Student: An exposed phenylalanine sits among the strands of our target site, on the Ig-like V-type domain of mouse Selection and upkeep of intraepithelial T-cells protein 8.

The target sequence is: EKLRVTTPTRHLLARVGGQAELSCQVIPPHSVMHMEVRWFRSGHSQPVYLYRGGHKMSEEAAPEYANRTEFVKEAIGEGKVSLRIYNINILDDGPYQCSFNDSGFIDVAIMNLNVT

The starting antibody Fv is: VH: QVQLVQSGAEVKKPGASVKVSCKASGYTDNRYAANWMRQAPGQGLEWMGWIVLLIPLIKYADKFQGRVTFTLDTSISTAYMELSRLRSDDTAVYYCARQRLGETYVDYWGQGTLVTVSS VL: DVVMTQSPLSLPVTLGQPASISCRSSQSLLSRFGDTALHWYLQKPGQSPQLLIYKASNRASGVPDRFSGSGSGTDFTLKISRVEAEDVGVYYCMQNLKEPVTFGQGTKLEIK

Predicted structure:
Amino acid sequence: EKLRVTTPTRHLLARVGGQAELSCQVIPPHSVMHMEVRWFRSGHSQPVYLYRGGHKMSEEAAPEYANRTEFVKEAIGEGKVSLRIYNINILDDGPYQCSFNDSGFIDVAIMNLNVT
Amino acid sequence: QVQLVQSGAEVKKPGASVKVSCKASGYTDNRYAANWMRQAPGQGLEWMGWIVLLIPLIKYADKFQGRVTFTLDTSISTAYMELSRLRSDDTAVYYCARQRLGETYVDYWGQGTLVTVSS
Amino acid sequence: DVVMTQSPLSLPVTLGQPASISCRSSQSLLSRFGDTALHWYLQKPGQSPQLLIYKASNRASGVPDRFSGSGSGTDFTLKISRVEAEDVGVYYCMQNLKEPVTFGQGTKLEIK
């Protein structure tokens, strides 16, 4: 089966002050430890979170997310990663994308965060 | 049927800029990247970078970093490549080509746009 | 950068005879996912390139079965079992395992 990026969490609900977990994975399972992984929003120039070379790239990420996100990588060897966003506010509402990039491979998944 | 139609040939002076358009039709979704290549007269192909149609993600080949800009107008299904500070060795046919996200090859190419930079 | 080397660069062939084109990469093109990022294109006279073979051995849609690709790692071959007049043009191999994407120099196939 052809390698692709998907999300089990295409639609998320979160309360103001709560948290959300934006999950992405490759299918079939492969380690994505060496890939560049991004979460970002349409119309925003800076990513919500950037992982490259095994590290968070804080200088490139949007400052409004810098201190309230956590990269969940426990299953990264199986190609599963998540971004937790804490202290959700109404401005966090909307579509998000995650992308996986490794050399010539690039693919993305889209998920929607509905804030109530 | 998938088509990529590019803007017409251009003649430019050294130091100028050129903007080539690539209009896509026949797509059933937007899960593609547009790649840009060029081919100098009588020579091989050179990759310039890509822009993803679905999300705002761009890659420029290092050789062109600082001189090339890729943009999109999604309302008219058109990608653009702008190359600035033109030199005579930028004379080439410029191509756009479609890459399905998740694949490493391009499948359809535009017809090419000849850009001539006269000294 | 990954250097792609094609041979021969000029290939005159008698109509109906087989042709073989070699492509060698300066490093392995096998991805971590088990795919080979080596692809073949034909640029017919006066036309833009068209995809022939993707991932070393898969024929693109509409490509006749007289075209075949093989190879792995760093050594790849494109074969045409019986050359026809419509096969004239320049053949390129392309790698997209490591950016920048690079092409071979091209092999010009002509009917002699």
């Amino acid at each position: 089966e052809k390698l692709r990026v998907t999300t089990p969490t295409r639609h998320l609900l979160a309360r103001v002050g709560g948290q959300a977990e934006l999950s992405c994975q490759v299918i079939p399972p492969h380690s994505v430890m060496h890939m560049e992984v991004r979460w970002f929003r349409s119309g925003h120039s800076q990513p919500v979170y950037l992982y490259r070379g095994g590290h968070k790239m804080s200088e490139e990420a949007a400052p409004e997310y810098a201190n309230r996100t956590e990269f969940v990588k426990e299953a990264i060897g199986e190609g599963k990663v998540s971004l937790r966003i804490y202290n959700i506010n109404i401005l966090d509402d909307g579509p998000y994308q995650c992308s996986f990039n490794d050399s010539g491979f690039i693919d993305v998944a889209i998920m929607n965060l509905n804030v109530t | 049927q998938v088509q990529l139609v590019q803007s017409g040939a251009e003649v430019k002076k050294p130091g100028a800029s050129v903007k080539v358009s690539c209009k896509a039709s026949g797509y059933t979704d937007n899960r593609y990247a547009a790649n840009w290549m060029r081919q100098a007269p009588g020579q091989g192909l050179e990759w310039m970078g890509w822009i993803v149609l679905l999300i705002p993600l761009i890659k420029y080949a290092d050789k062109f970093q600082g001189r090339v800009t890729f943009t999109l107008d999604t309302s008219i299904s058109t990608a653009y490549m702008e190359l600035s500070r033109l030199r005579s060795d930028d004379t080439a046919v410029y191509y756009c080509a479609r890459q399905r996200l998740g694949e490493t090859y391009v499948d359809y190419w535009g017809q090419g746009t000849l850009v001539t930079v006269s000294s | 950068d990954v250097v792609m080397t094609q041979s021969p660069l000029s290939l005159p062939v008698t109509l109906g005879q087989p042709a073989s084109i070699s492509c060698r990469s300066s490093q392995s093109l096998l991805s971590r996912f088990g795919d080979t990022a080596l692809h073949w294109y034909l640029q017919k006279p006066g036309q833009s390139p068209q995809l022939l073979i993707y991932k070393a051995s898969n024929r693109a849609s509409g490509v006749p079965d007289r075209f075949s690709g093989s190879g792995s790692g760093t050594d790849f071959t494109l074969k045409i079992s019986r050359v026809e007049a419509e096969d004239v043009g320049v053949y390129y191999c392309m790698q997209n395992l490591k950016e920048p994407v690079t092409f071979g120099q091209g092999t010009k196939l002509e009917i002699k």

How do they meet?

Tutor: None of these binders has been made or assayed, so structures and binding effects alike are predictions. I number each chain sequentially and mark binder residues HC (heavy chain) or LC (light chain). The HC loops cover target Phe40 and the strand around Ile106, Asp107 and Val108. The LC loops reach target His30, His34, Met35 and the stretch from Asp102 to Gly104.

Student: Is HC L57G something I'd regret ordering, binding-wise?

Tutor: Probably; predicted binding gets far worse. HC Leu57, in CDR-H2, rests against target Arg38 and Ile106. Glycine removes that side chain and may loosen the loop, but the variant has no reliably modelled position on the target, so the cause is uncertain.

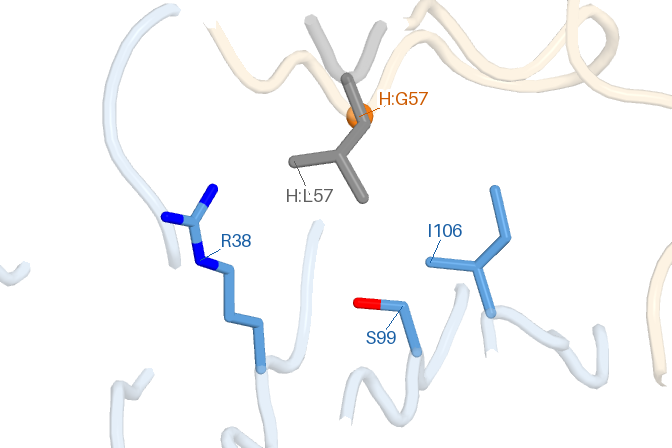
HC L57G, with the old side chain in gray, the new residue in orange, and target Arg38, Ser99 and Ile106 in blue. Throughout, dashed lines are the polar contacts of just the one model drawn; some don't hold up in repeat predictions, and the text doesn't count them.

Student: Rate LC D35I as positive, negative, or null for affinity.

Tutor: Positive, the predictions say. LC Asp35, in CDR-L1, has no stable partner, while isoleucine grazes target Glu1 and Leu3. Nonpolar carbon plausibly suits those neighbours better than a negative charge. Although LC Glu99 loses its packing against target Ser103, this becomes the running best.

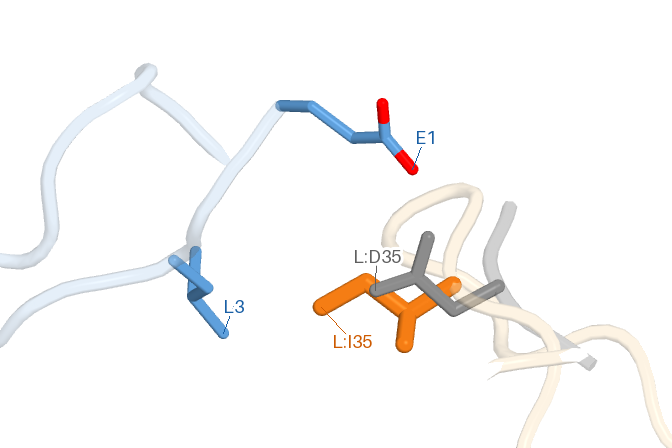
LC D35I beside target Glu1 and Leu3.

Student: How does the LC I35S variant stack up against the running best on binding?

Tutor: Behind it, as modelled. Serine gives up the light touch on target Glu1 and Leu3, and LC Arg32 loses its salt bridge to target Asp102. Serine is also uncharged, so isoleucine's nonpolar bulk seems to matter. Isoleucine stays.

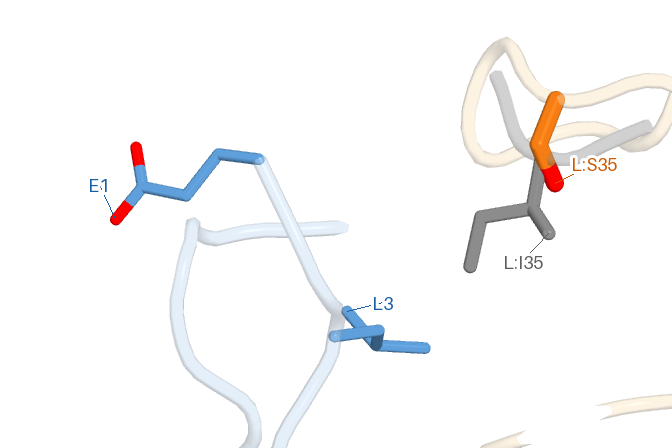
LC I35S beside target Glu1 and Leu3.

Student: Would I regret ordering HC A33L?

Tutor: No, it improves predicted binding greatly. HC Ala33, in CDR-H1, makes no lasting contact, whereas leucine reaches target Ile106. The longer side chain probably fills a gap and shields that hydrophobic residue from water. The replacement carries forward.

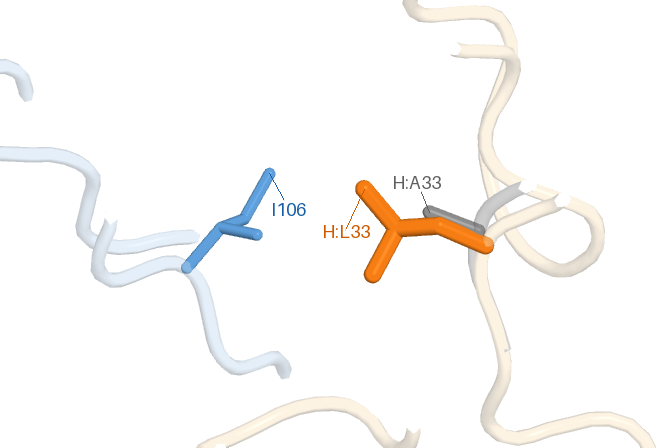
HC A33L with target Ile106.

Student: Is LC L97V positive, negative, or null for affinity?

Tutor: Positive in the predictions, so it joins the running best. At this CDR-L3 position, both leucine and valine only brush target Ser103 and Gly104. The contacts don't explain the gain.

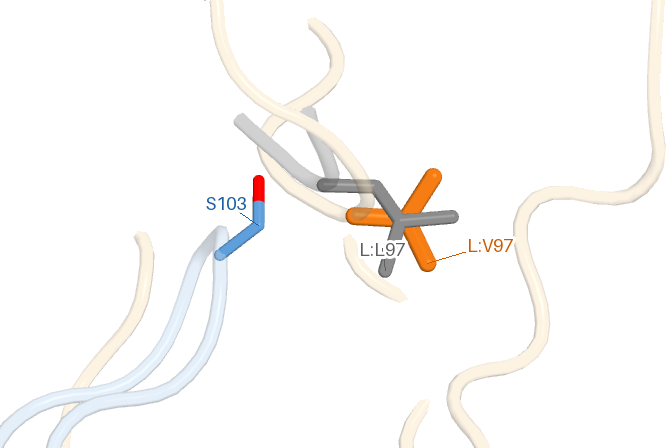
LC L97V near target Ser103.

Student: How does HC P56L compare with the running best?

Tutor: Far behind on computed binding. HC Pro56, in CDR-H2, nestles against target Phe40 and Ser45, and leucine holds neither. HC Arg100 also ends up near the similarly charged target Lys2. Proline's ring restricts the backbone, which may shape the loop to fit here. We keep proline.

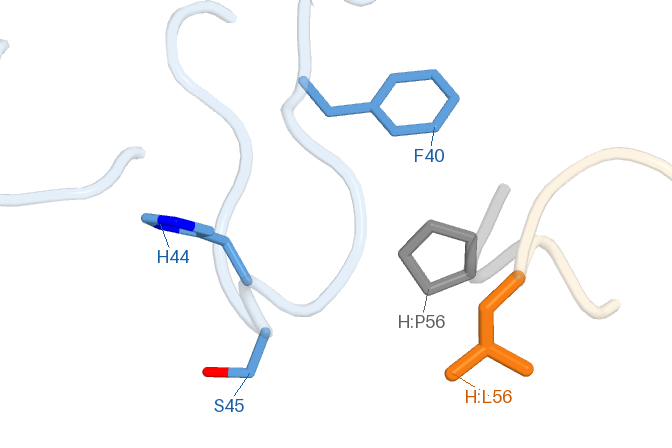
HC P56L with target Phe40, His44 and Ser45.

Student: Is HC R31V an order I'd regret?

Tutor: Probably; expected binding falls sharply. HC Arg31, in CDR-H1, forms a salt bridge with target Asp107 and a hydrogen bond to the Val108 backbone. Valine does neither. HC Leu54 also lets go of target Val108 and Ile110, and HC Ile55 of target Gln97, suggesting that the disturbance spreads to the next loop. New packing between LC Asn96 and target Gly104 doesn't compensate, so arginine stays.

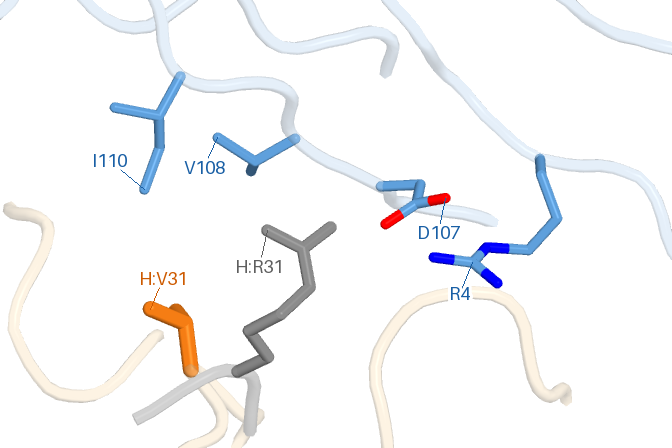
HC R31V with target Asp107, Val108 and Ile110.

Student: How would you rate HC G102N for affinity?

Tutor: Null, going by the prediction. HC Gly102, in CDR-H3, hydrogen-bonds to target Ile106, backbone to backbone. Asparagine preserves that bond, adds another to the target Leu3 backbone, and lies against Lys2, Phe105 and Asp107. The cost of stripping water from its amide may cancel those gains. Glycine remains.

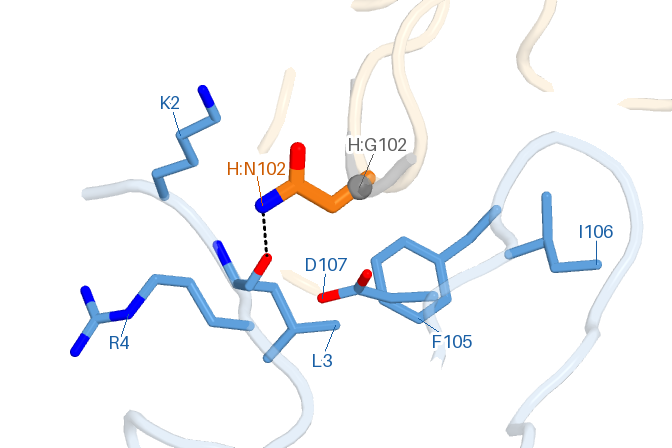
HC G102N among target Lys2, Leu3, Phe105, Ile106 and Asp107.

Student: Where does HC L54P stand against the running best?

Tutor: Far behind in predicted binding, so it is dropped. HC Leu54 covers target Val108 and Ile110, and proline loses both. Other contacts go too: HC Arg31 with target Asp107, HC Pro56 with target Phe40, and HC Leu101 with target Val108. Proline here probably distorts CDR-H2 and unsettles its neighbours.

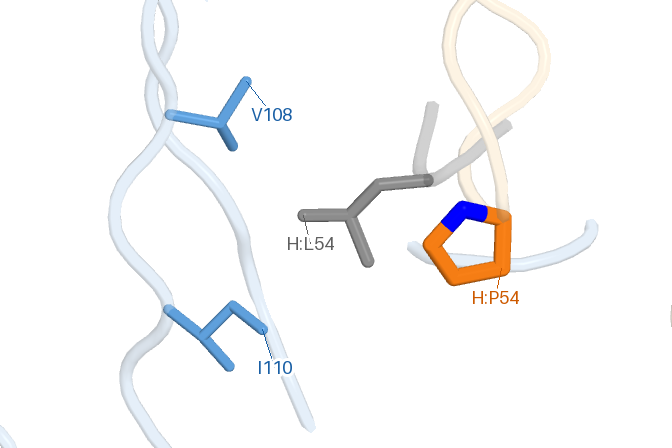
HC L54P with target Val108 and Ile110.

Student: Would I be sorry to order LC F33W?

Tutor: Not really; modelled binding is about unchanged. LC Phe33, in CDR-L1, sits against target Leu3, His30 and Met35. Tryptophan keeps those and also reaches Asp102. The smaller ring apparently covers this patch well enough, and we retain it.

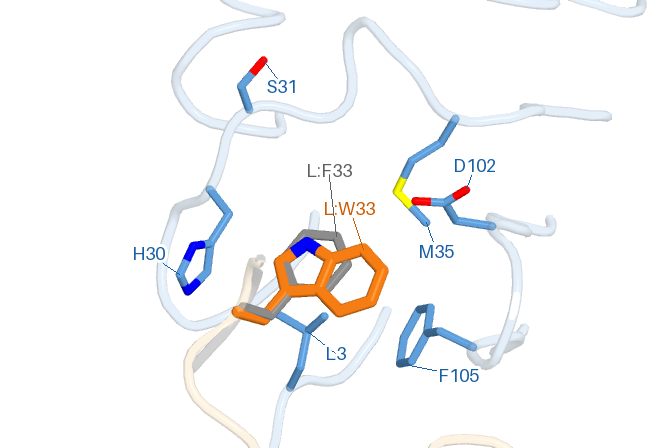
LC F33W among target Leu3, His30, Met35 and Asp102.

Student: Positive, negative, or null for HC R31K?

Tutor: Null is the expectation. Lysine keeps neither of arginine's links to target Asp107 and Val108, so their loss alone can't explain the valine result. Unlike valine, lysine leaves the CDR-H2 packing intact. Perhaps a long, positive side chain suffices without a fixed partner. The running best keeps arginine.

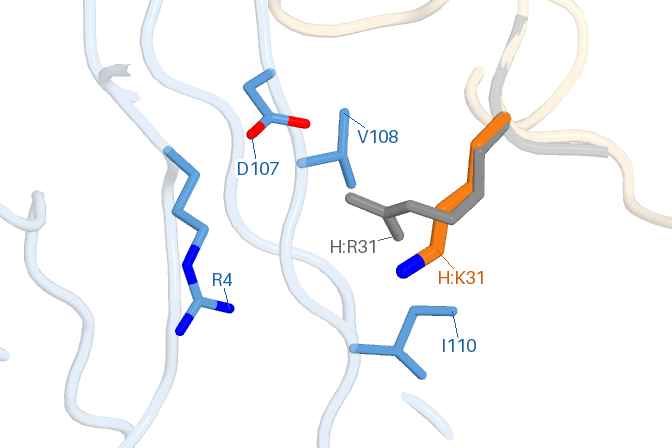
HC R31K with target Asp107, Val108 and Ile110.

Student: How does the HC P56Y variant stack up?

Tutor: It is predicted to trail the running best badly. Tyrosine loses proline's contacts with target Phe40 and Ser45, and HC Arg100 again approaches target Lys2. An aromatic ring fails much as leucine does, which suggests that this spot needs proline's compact, rigid shape.

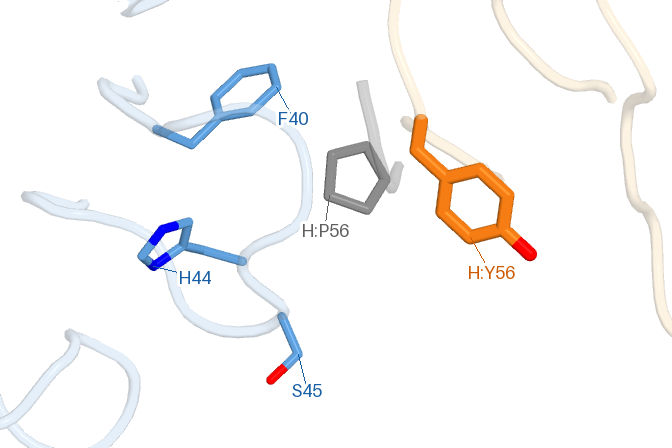
HC P56Y with target Phe40, His44 and Ser45.

Student: Binding-wise, would I regret HC G102E?

Tutor: Probably; computed binding gets worse. Glutamate retains glycine's backbone bond to target Ile106, touches Arg4 and forms a salt bridge with Lys2. But it also presses against negatively charged target Asp107, which HC Leu101 stops contacting. Since neutral asparagine is tolerated, charge repulsion is a plausible cause. Glycine stays.

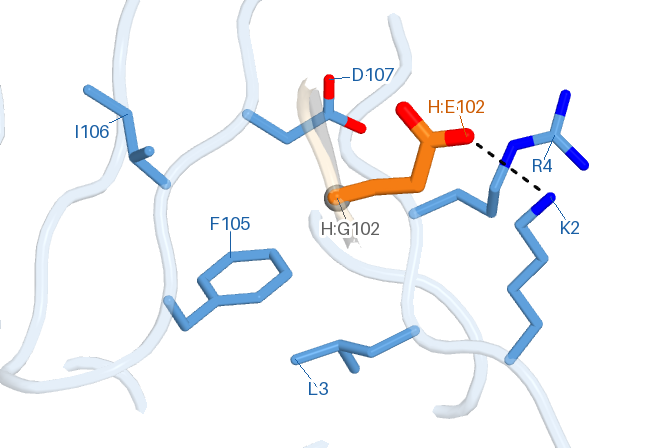
HC G102E among target Lys2, Arg4, Ile106 and Asp107.

Student: What's your affinity rating for LC E99L?

Tutor: Positive, as predicted. LC Glu99, in CDR-L3, hydrogen-bonds through its backbone to target Ser103. Leucine keeps that bond and adds packing against Ser103 and Gly104, which may account for the gain. Elsewhere, HC Lys59 forms a salt bridge with target Glu36 while nearing positively charged Arg38. This is the new running best.

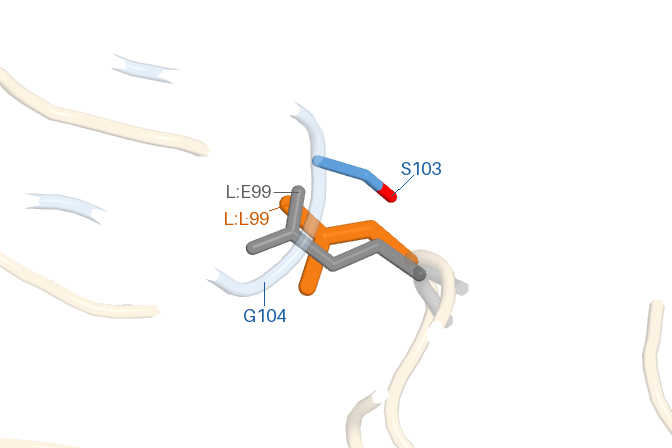
LC E99L beside target Ser103 and Gly104.

Student: How does HC I55N fare against that running best?

Tutor: Behind it on expected binding. HC Ile55, in CDR-H2, lies across target Phe40, Gln97 and Val108. Asparagine still meets Phe40 and hydrogen-bonds to Gln97, but loses Val108. HC Pro56 also slips off target Ser45, while HC Lys59 moves clear of target Arg38. The polar bond seems a poor trade for hydrophobic coverage, so isoleucine remains.

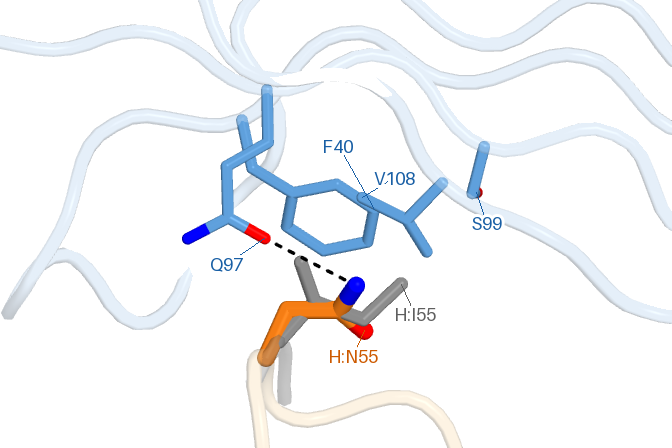
HC I55N with target Phe40, Gln97 and Val108.

Student: Is HC L53G something I'd regret ordering?

Tutor: Not really; predicted binding is about the same. Neither residue at this CDR-H2 position engages the target steadily, which probably explains the tolerance. LC Asn96 picks up contact with target Gly104, without evident benefit. The replacement isn't adopted.

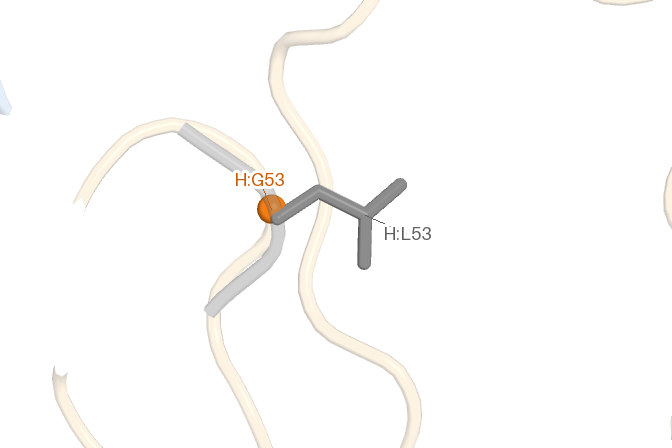
HC L53G, with no target residue close enough to draw.

Student: Which design is best overall?

Tutor: The one combining HC A33L with LC D35I, L97V and E99L. It is predicted to bind far better than the start, with a confidently modelled interface.

Its sequence is: VH: QVQLVQSGAEVKKPGASVKVSCKASGYTDNRYLANWMRQAPGQGLEWMGWIVLLIPLIKYADKFQGRVTFTLDTSISTAYMELSRLRSDDTAVYYCARQRLGETYVDYWGQGTLVTVSS VL: DVVMTQSPLSLPVTLGQPASISCRSSQSLLSRFGITALHWYLQKPGQSPQLLIYKASNRASGVPDRFSGSGSGTDFTLKISRVEAEDVGVYYCMQNVKLPVTFGQGTKLEIK

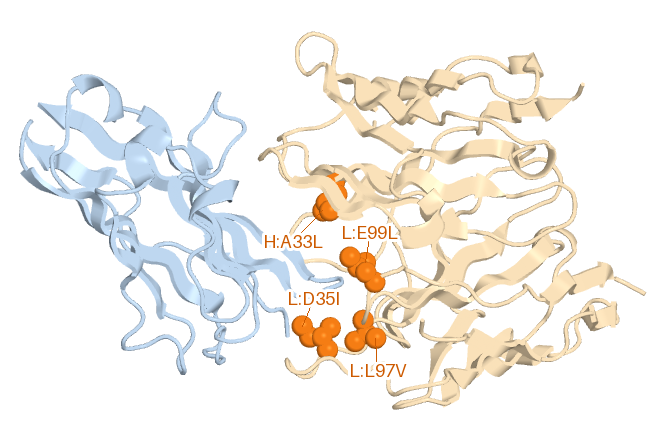
The final complex, with the target pale blue, the binder pale orange, and side chains that differ from the start as orange spheres.

Student: So what does this target want from a binder?

Tutor: The predictions favor hydrophobic cover over target Phe40, Ile106, Val108 and Ile110. HC Leu33, Leu54, Ile55 and Pro56 supply it, with HC Leu57 alongside on target Arg38. HC Trp50 and Leu101 also lie on this patch, though no variant probes them.

Near target Asp107, they favor arginine or lysine at HC 31 and neutral glycine or asparagine at HC 102, whose backbone pairs with target Ile106. Around the rim, they favor LC Ile35, which ends up against target Lys2, and LC Val97 and Leu99 by target Ser103 and Gly104. Either phenylalanine or tryptophan serves at LC 33.

They argue against stripping the side chain from HC 57, putting proline at HC 54, or trading it for something bulkier at HC 56. Valine at HC 31, a negative charge at HC 102, and small polar residues at HC 55 or LC 35 are also expected to weaken binding.